# Side-chain changes in a minibinder against a nuclear transport factor 2 family protein

The target was a nuclear transport factor 2 family protein from Rhabdothermincola, possibly one domain of a longer chain.

Target sequence: MSGPDALARRAAQRYVDAVNDADGERLLALFDEHATLLHPTGRYEGHASIRRFYEEIVFAGRARLRPGRLVAEDRTAMLEFFATSPLADADAAPLRTLDVFTVDGNGAITELVVYYL

Its binding site combined a short helical stretch, several strands and neighbouring loops, offering hydrophobic side chains, charged groups and accessible backbone. The binder was a helical protein of 93 residues.

Starting design: NSEERLRRKLERMKSHVRELMEELRELDEFDPEIAAAFFFVVMQFQQIVRHAMREARENGEEFSPEVNELIDELLELMEEFARHSREKRRRQQ

In silico complex, binder last:
Amino acid sequence: MSGPDALARRAAQRYVDAVNDADGERLLALFDEHATLLHPTGRYEGHASIRRFYEEIVFAGRARLRPGRLVAEDRTAMLEFFATSPLADADAAPLRTLDVFTVDGNGAITELVVYYL
Amino acid sequence: NSEERLRRKLERMKSHVRELMEELRELDEFDPEIAAAFFFVVMQFQQIVRHAMREARENGEEFSPEVNELIDELLELMEEFARHSREKRRRQQ
Repeated sequence: MSGPDALARRAAQRYVDAVNDADGERLLALFDEHATLLHPTGRYEGHASIRRFYEEIVFAGRARLRPGRLVAEDRTAMLEFFATSPLADADAAPLRTLDVFTVDGNGAITELVVYYL
Repeated sequence: NSEERLRRKLERMKSHVRELMEELRELDEFDPEIAAAFFFVVMQFQQIVRHAMREARENGEEFSPEVNELIDELLELMEEFARHSREKRRRQQ
């Protein structure tokens, strides 16, 4: 039986897969309708706003996420990322982030916070 | 040495931002790919500088005037890019 940490872990893993597949519809389906994305570029509330963020930055930049350590407890998952883009300098190190996922009882992401190292 | 490596990284980034600025100016329309490229360069810049500042602090060192000037030049160039990009996006709306 999946516990709350299993729900959060699964959401984080499905997020990575959707982003790396550049599948915006599958990605948005992981988020609650009223979910919030907190990113250094802004606060994005709801599917329309979150869709624009991923389309204009992540997918336009053809970002690739390499997952690192994943820790989940209760309805929270914390996942390290090493992000690259072909649009960045060839010699640039991957961008290192920590993404913190909060899910509801159905496993839908209600909040995602992105911290850059 | 580590300062010379940092200086070279910053010089490369400055050239990259200038190249992106040239591309931005050549296009009539807002191009999301150019904006995304700029985003990644800005984030890479912040990561490089933050790491270098941590190393300098650990060694009891400060950046040379040459490196500080280069950082300031890069910040100015990035601000100029952001300003032109916002104006171009606004005209398309």

Nothing was measured in a laboratory: the structures were computed, and so was every outcome. All substitutions were in the binder, and each mutant was built on and compared with the baseline, the best design up to that point.

## Lysine in place of Arg89

Arg89, in the binder's third helix, formed a salt bridge with target Glu56. With lysine there, predicted binding was essentially unchanged, and the baseline stayed. Lysine made the same bridge, suggesting that either positive side chain could serve.

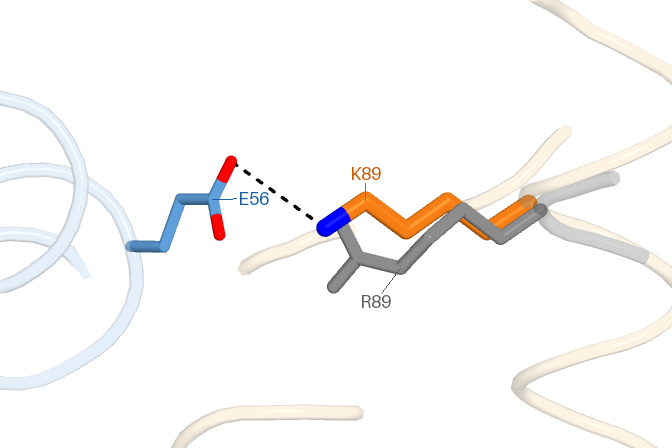
Lysine (orange) in place of binder Arg89 (gray), with target Glu56 in blue. In every panel, a dashed line is a polar contact in that particular model; only those that persist from model to model count as bonds in the text.

## Glutamine in place of both Arg50 and Arg89

Binder Arg50, in the second helix, hydrogen-bonded to the backbone of target Leu117, while Arg89 paired with target Glu56. The double glutamine mutant was far less likely to bind, by the model, and could not be placed reliably. Glutamine is shorter than arginine and uncharged, so either contact may have suffered.

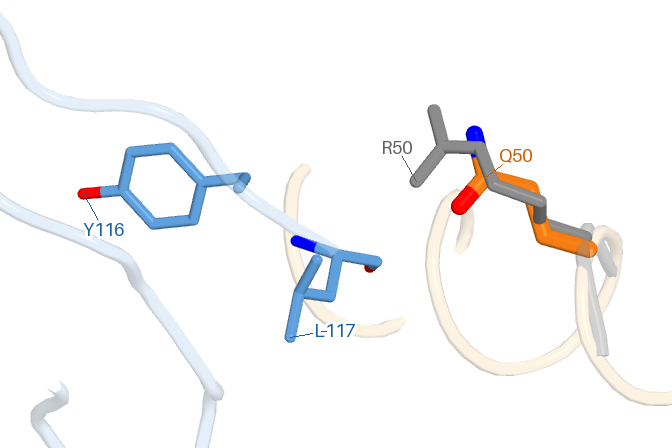
Glutamine in place of Arg50, with target Tyr116 and Leu117.

## Valine in place of Ala37, lysine in place of Arg89

Ala37, in the binder's second helix, rested against target Leu87, and Arg89 bridged to target Glu56. Predicted binding was reduced. Both contacts survived and binder Phe40 reached target Thr84, but binder His16 and Gln44 lost touch with target Ala88 and Ala92, respectively. Since lysine alone had been neutral, valine was the likely cause, its branched side chain perhaps nudging the target's loop aside.

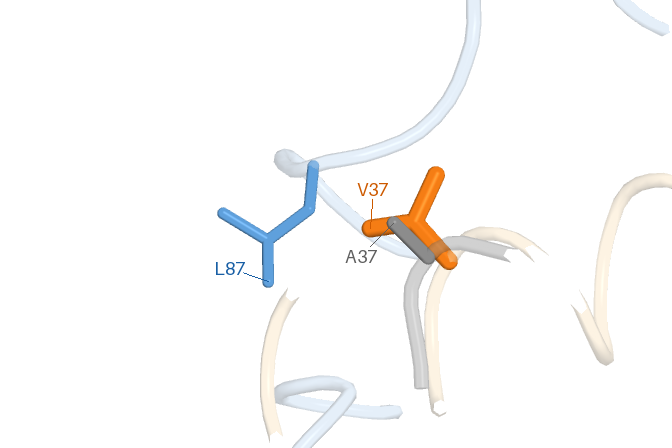
Valine in place of Ala37, with target Leu87.

## Arginine in place of Ala36, methionine in place of Arg50

On the binder's second helix, Ala36 lay against target Ala60, and Arg50 bonded to the backbone of target Leu117. Together the substitutions sharply reduced predicted binding, leaving no dependable complex. Arginine may have crowded a close approach, and methionine's side chain cannot donate a hydrogen bond, but their effects were not separated.

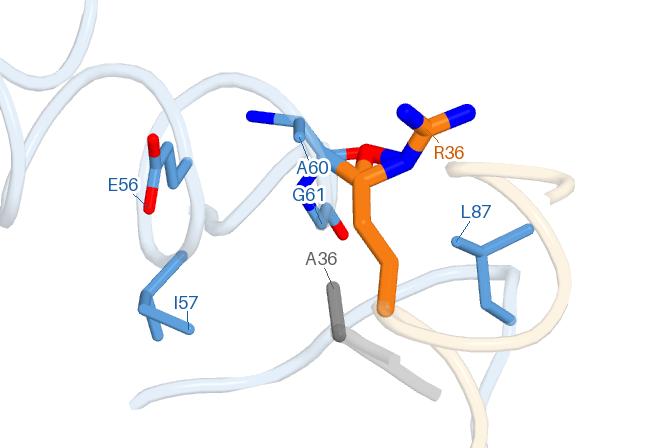
Arginine in place of Ala36, with target residues including Ile57, Ala60 and Leu87.

## Alanine in place of Pro32

Pro32, early in the binder's second helix, only grazed target Glu56 and Ala60. Alanine left the design about as likely to bind, by the model, and was not kept. Its contacts were equally faint, so the proline ring apparently contributed little.

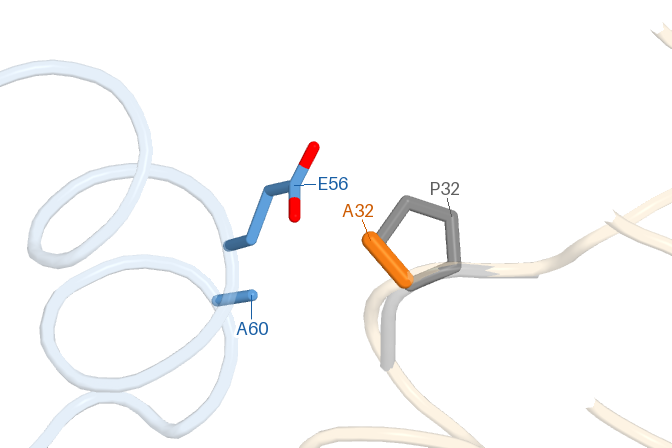
Alanine in place of Pro32, with target Glu56 and Ala60.

## Lysine in place of Glu33

Binder Glu33, in the second helix, formed a salt bridge with target Arg62 and leaned on target Leu87. This single substitution greatly reduced predicted binding. No trustworthy arrangement emerged, plausibly because reversing the charge turned attraction to the target's arginine into repulsion.

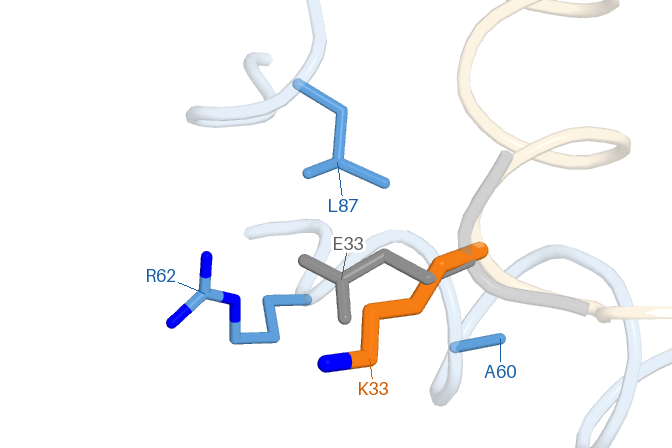
Lysine in place of Glu33, with target Ala60, Arg62 and Leu87.

## Glycine in place of Arg12, arginine in place of Glu33, leucine in place of Phe40

Arg12, in the binder's first helix, touched target Asp91. In its second helix, Glu33 paired with target Arg62, and Phe40 nestled against target Ser85 and Leu95. The model judged the mutant much less likely to bind and left its position uncertain. Charge reversal could have sufficed, as with lysine, so the cost of the other substitutions remained unknown.

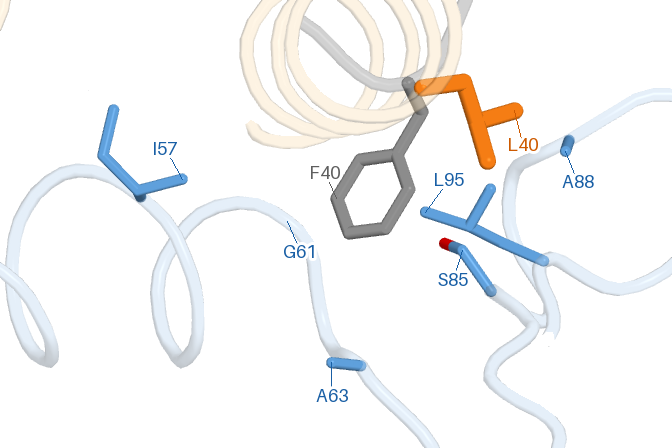
Leucine in place of Phe40, with target residues including Ala63, Ser85 and Leu95.

## Asparagine in place of His16 and Gln44, leucine in place of Ala37

Binder His16, in the first helix, touched target Ala88, and Ala37 met target Leu87. Binder Gln44, in the second helix, contacted target Ala92 and Leu95 and bonded to the backbone of target Ala93. Predicted binding fell steeply, with no reliable contacts to inspect. Leucine may have crowded the loop, or the shorter Asn44 may have missed the backbone.

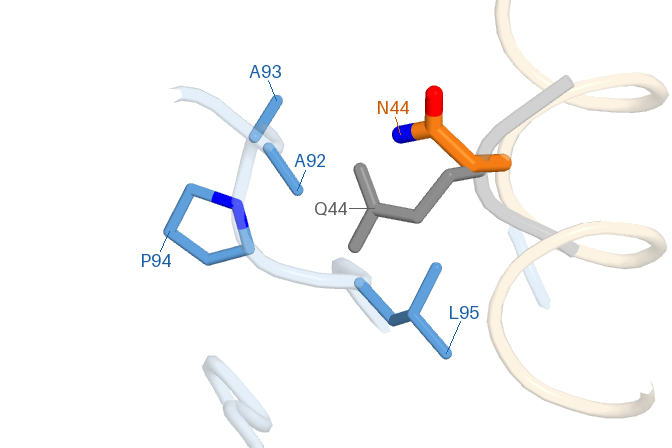
Asparagine in place of Gln44, with target Ala92, Ala93, Pro94 and Leu95.

## Asparagine in place of His16, valine in place of Pro32, tyrosine in place of Phe40

Binder His16 met target Ala88, Pro32 skimmed the target's helix, and Phe40 lay against target Ser85 and Leu95. This combination was far less likely to bind, by the model, which found no convincing fit. Tyrosine's hydroxyl might have been hard to bury, although either accompanying substitution could also have mattered.

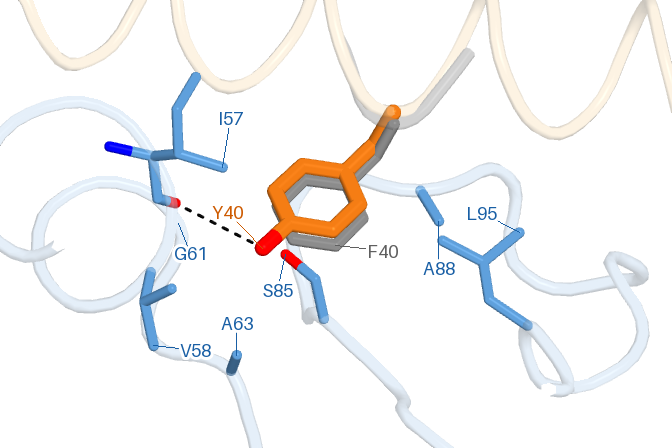
Tyrosine in place of Phe40, with target residues including Ile57, Ala63, Ser85 and Leu95.

## Glutamine in place of Glu33, histidine in place of Ala37

Both original binder residues touched target Leu87, and Glu33 also bridged to target Arg62. Predicted binding was heavily reduced, and the docking became uncertain. Losing the negative charge and adding a bulky ring beside the loop were both plausible causes.

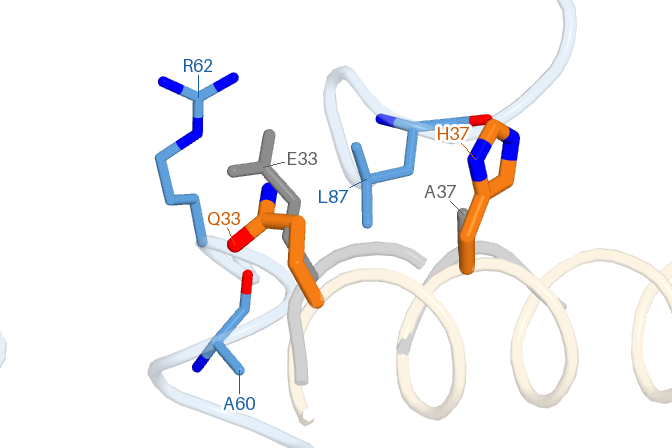
Glutamine in place of Glu33 and histidine in place of Ala37, with target Ala60, Arg62 and Leu87.

## Tyrosine in place of Arg50, histidine in place of Arg89

These binder arginines held the target's Leu117 backbone and Glu56 side chain, respectively. Replacing them made binding much less likely, by the model, and gave no credible complex. Neither ring offers arginine's flexible reach, and histidine is mostly neutral, which may have undermined those polar contacts.

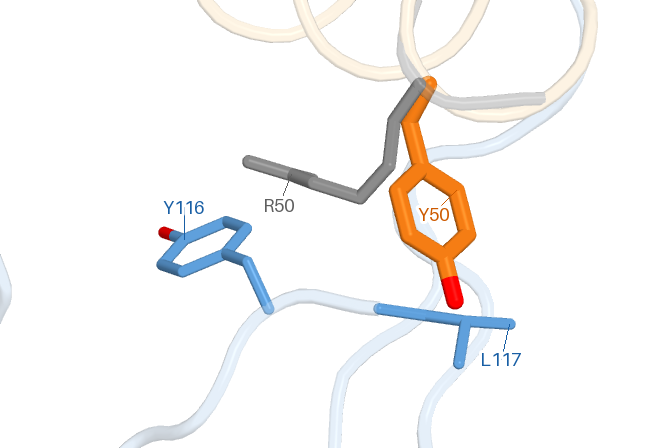
Tyrosine in place of Arg50, laid onto the earlier design's pose, with target Tyr116 and Leu117.

## Serine in place of Met78

Met78, in the binder's third helix, had no lasting contact with the target. Serine improved predicted binding, and this mutant became the baseline. Ser78 made no steady contact either, but binder Phe40 took over from His16 in touching target Ala88, and binder Gln44 gained a hydrogen bond to the backbone of target Asp89. The effect seemed indirect, perhaps a shift in how the helices settled together.

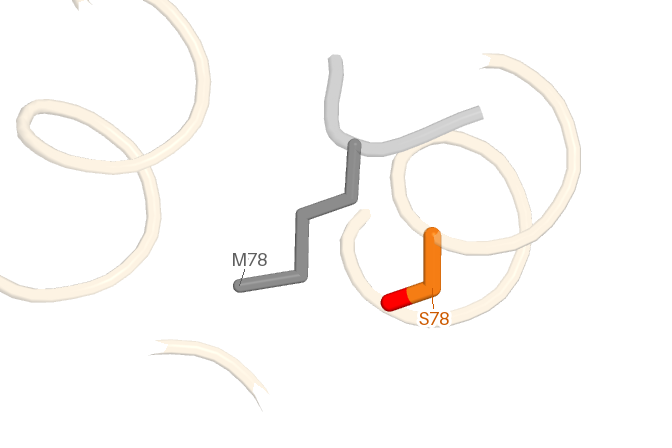
Serine in place of Met78, with no target residue near enough to draw.

## Valine in place of Glu33, isoleucine in place of Gln47, methionine in place of Arg50

In this baseline, binder Glu33 leaned on target Leu87, and Arg50 touched and hydrogen-bonded to target Leu117. Gln47, on the same binder helix, bonded to the backbone of target Pro94 and Arg96 while touching target Leu95. Predicted binding was greatly reduced, with no settled placement. None of the hydrophobic replacements could donate a side-chain hydrogen bond, a likely handicap against exposed backbone.

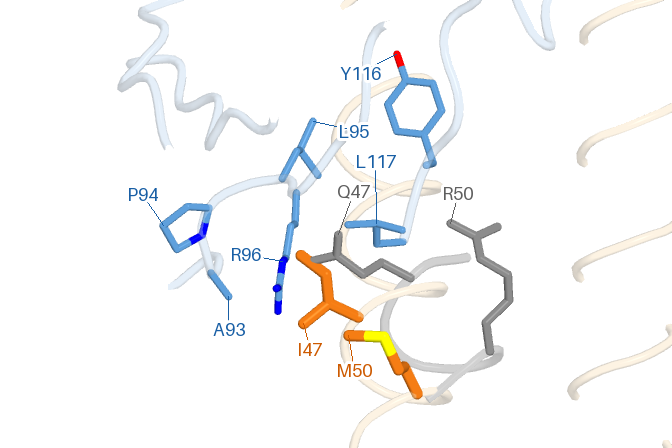
Isoleucine in place of Gln47 and methionine in place of Arg50, with target residues including Pro94, Arg96 and Leu117.

## Asparagine in place of Pro32, phenylalanine in place of Gln44

Binder Pro32 hardly met the target, whereas Gln44 bonded to the backbone of target Asp89 and Ala93 and contacted target Ala92 and Leu95. By the model, the mutant was far less likely to bind, and its contacts could not be trusted. A large ring unable to make those bonds seemed the likelier problem, though asparagine was never tested alone.

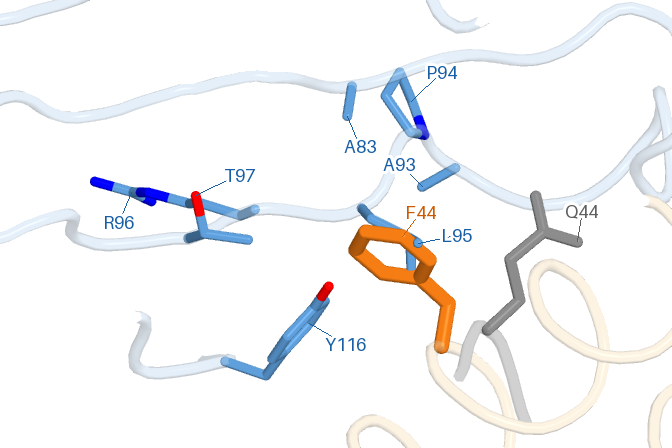
Phenylalanine in place of Gln44, laid onto the earlier design's pose, with target residues including Ala93, Leu95 and Tyr116.

## Arginine in place of Met43

Met43, midway along the binder's second helix, sat against target Leu95 and Tyr116. Arginine caused a large reduction in predicted binding. It kept both neighbours and added target Pro40, but binder Phe40 lost target Ala63 and Ala88, and binder Arg50 lost its packing against target Leu117. A charge in this hydrophobic patch probably unsettled the surrounding fit, despite the added contact.

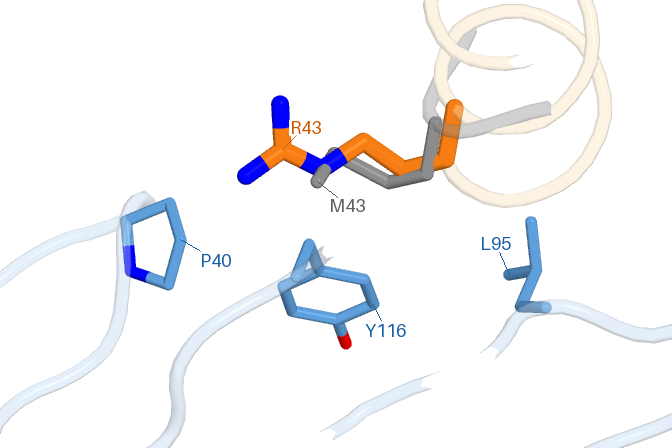
Arginine in place of Met43, with target Pro40, Leu95 and Tyr116.

## Leucine in place of Arg12, methionine in place of Phe30, proline in place of Glu33

Binder Arg12 now formed a salt bridge with target Asp89. Phe30, in a binder loop, touched target Glu56, and Glu33 touched target Leu87. Predicted binding dropped sharply, and no clear binding mode remained. Proline may have disturbed the helix, and two charges were removed, but no single cause could be assigned.

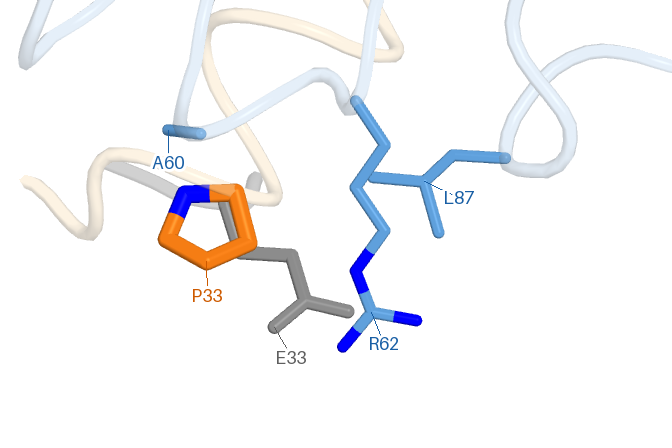
Proline in place of Glu33, with target Ala60, Arg62 and Leu87.

## Glycine in place of Arg12, lysine in place of Gln47

Binder Arg12 paired with target Asp89, while Gln47 held the backbone of target Pro94 and Arg96. The model rated this mutant much less likely to bind and could not position it securely. Glycine cannot form a salt bridge, and lysine cannot both donate and accept hydrogen bonds as glutamine does, so either might have been responsible.

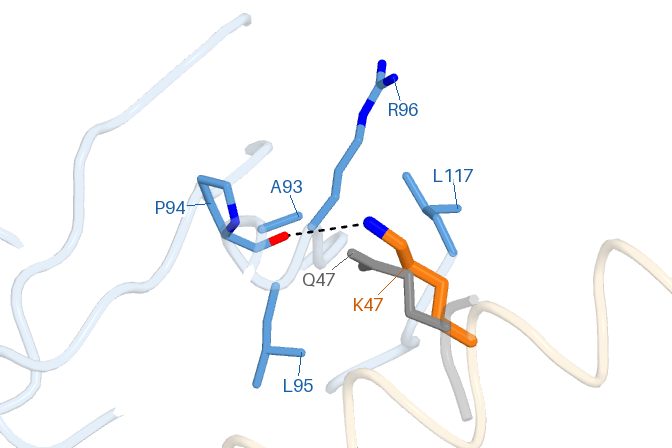
Lysine in place of Gln47, with target residues including Pro94, Leu95 and Arg96.

## Glycine in place of Ala37, lysine in place of Arg89

Binder Ala37 pressed on target Leu87, and Arg89 paired with target Glu56. Predicted binding was improved, so both substitutions joined Ser78 in the baseline. Lys89 preserved the bridge, while Gly37 only brushed the target's leucine. Extra room for the loop would fit the poorer predictions with larger residues here. That remained an inference, because lysine alone had been tested only on the earlier baseline.

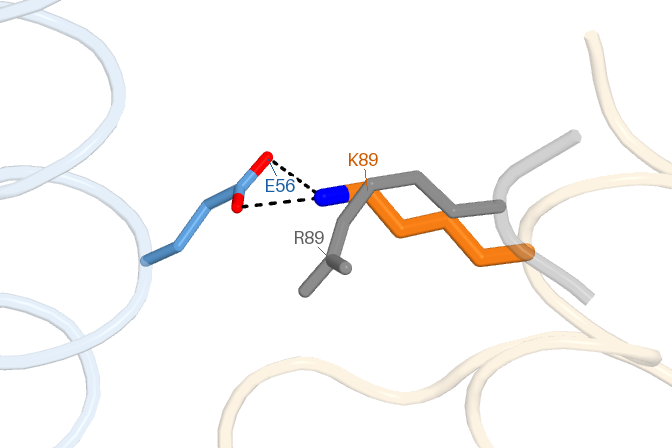
Lysine in place of Arg89, with target Glu56.

## Isoleucine in place of Val17, histidine in place of Val42, glutamine in place of Asn59

Val17 lay in the binder's first helix, and Val42 and Asn59 in its second, none consistently touching the target. The mutant was more likely to bind, by the model, and all three substitutions were kept. The new residues also lacked steady target contacts, and binder Arg12 lost a salt bridge with target Asp91. The contacts did not explain the gain.

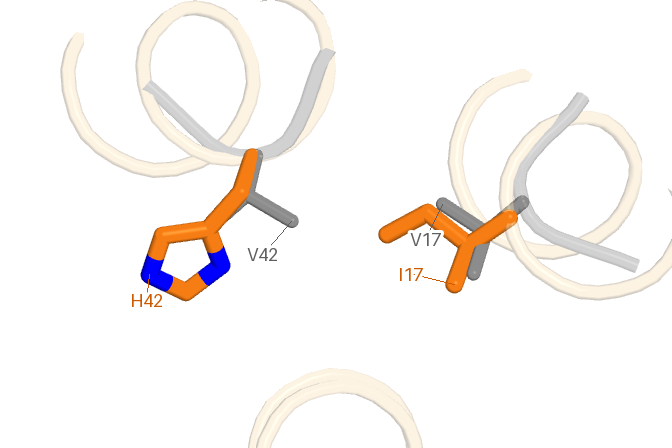
Isoleucine in place of Val17 and histidine in place of Val42, with no target residue near enough to draw.

## The final design

That last mutant was the best overall, carrying Ile17, Gly37, His42, Gln59, Ser78 and Lys89. Its predicted binding was greatly improved over the start, and its interface was modelled with confidence.

Final sequence: NSEERLRRKLERMKSHIRELMEELRELDEFDPEIAAGFFFVHMQFQQIVRHAMREAREQGEEFSPEVNELIDELLELSEEFARHSREKKRRQQ

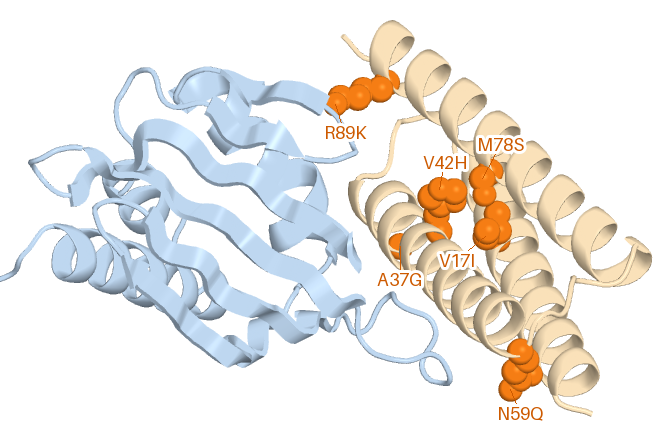
The final complex, with the target pale blue, the binder pale orange and side chains that differ from the start as orange spheres.

## What this target wants from a binder

The predictions favored a hydrophobic centre on the binder's second helix. Phe39 lay against target His39, Thr41 and Ile57; Phe40 against target Ala63, Ser85, Ala88 and Leu95; and Met43 against target Leu95 and Tyr116. Of these three, only Met43 was changed alone, and Phe39 was never varied. Small binder residues were favored nearby, with Ala36 facing target Ala60 and Gly37 beside target Leu87.

Around that centre, the favored designs kept polar side chains. Binder Gln44, Gln47 and Arg50 hydrogen-bonded to target backbone, although the evidence for needing them came from combined substitutions. Binder Glu33 supplied a negative charge for target Arg62, and lysine or arginine at binder position 89 supplied a positive one for target Glu56. From the first helix, binder Arg12, Met13 and His16 converged on target Asp89.

The predictions argued most directly against a positive charge at binder position 33 or 43 and added bulk at 37, and more tentatively against replacing the side chains that bonded to backbone. They favored preserving this contact face while exploring positions away from it, where substitutions could improve predicted binding without steadily touching the target.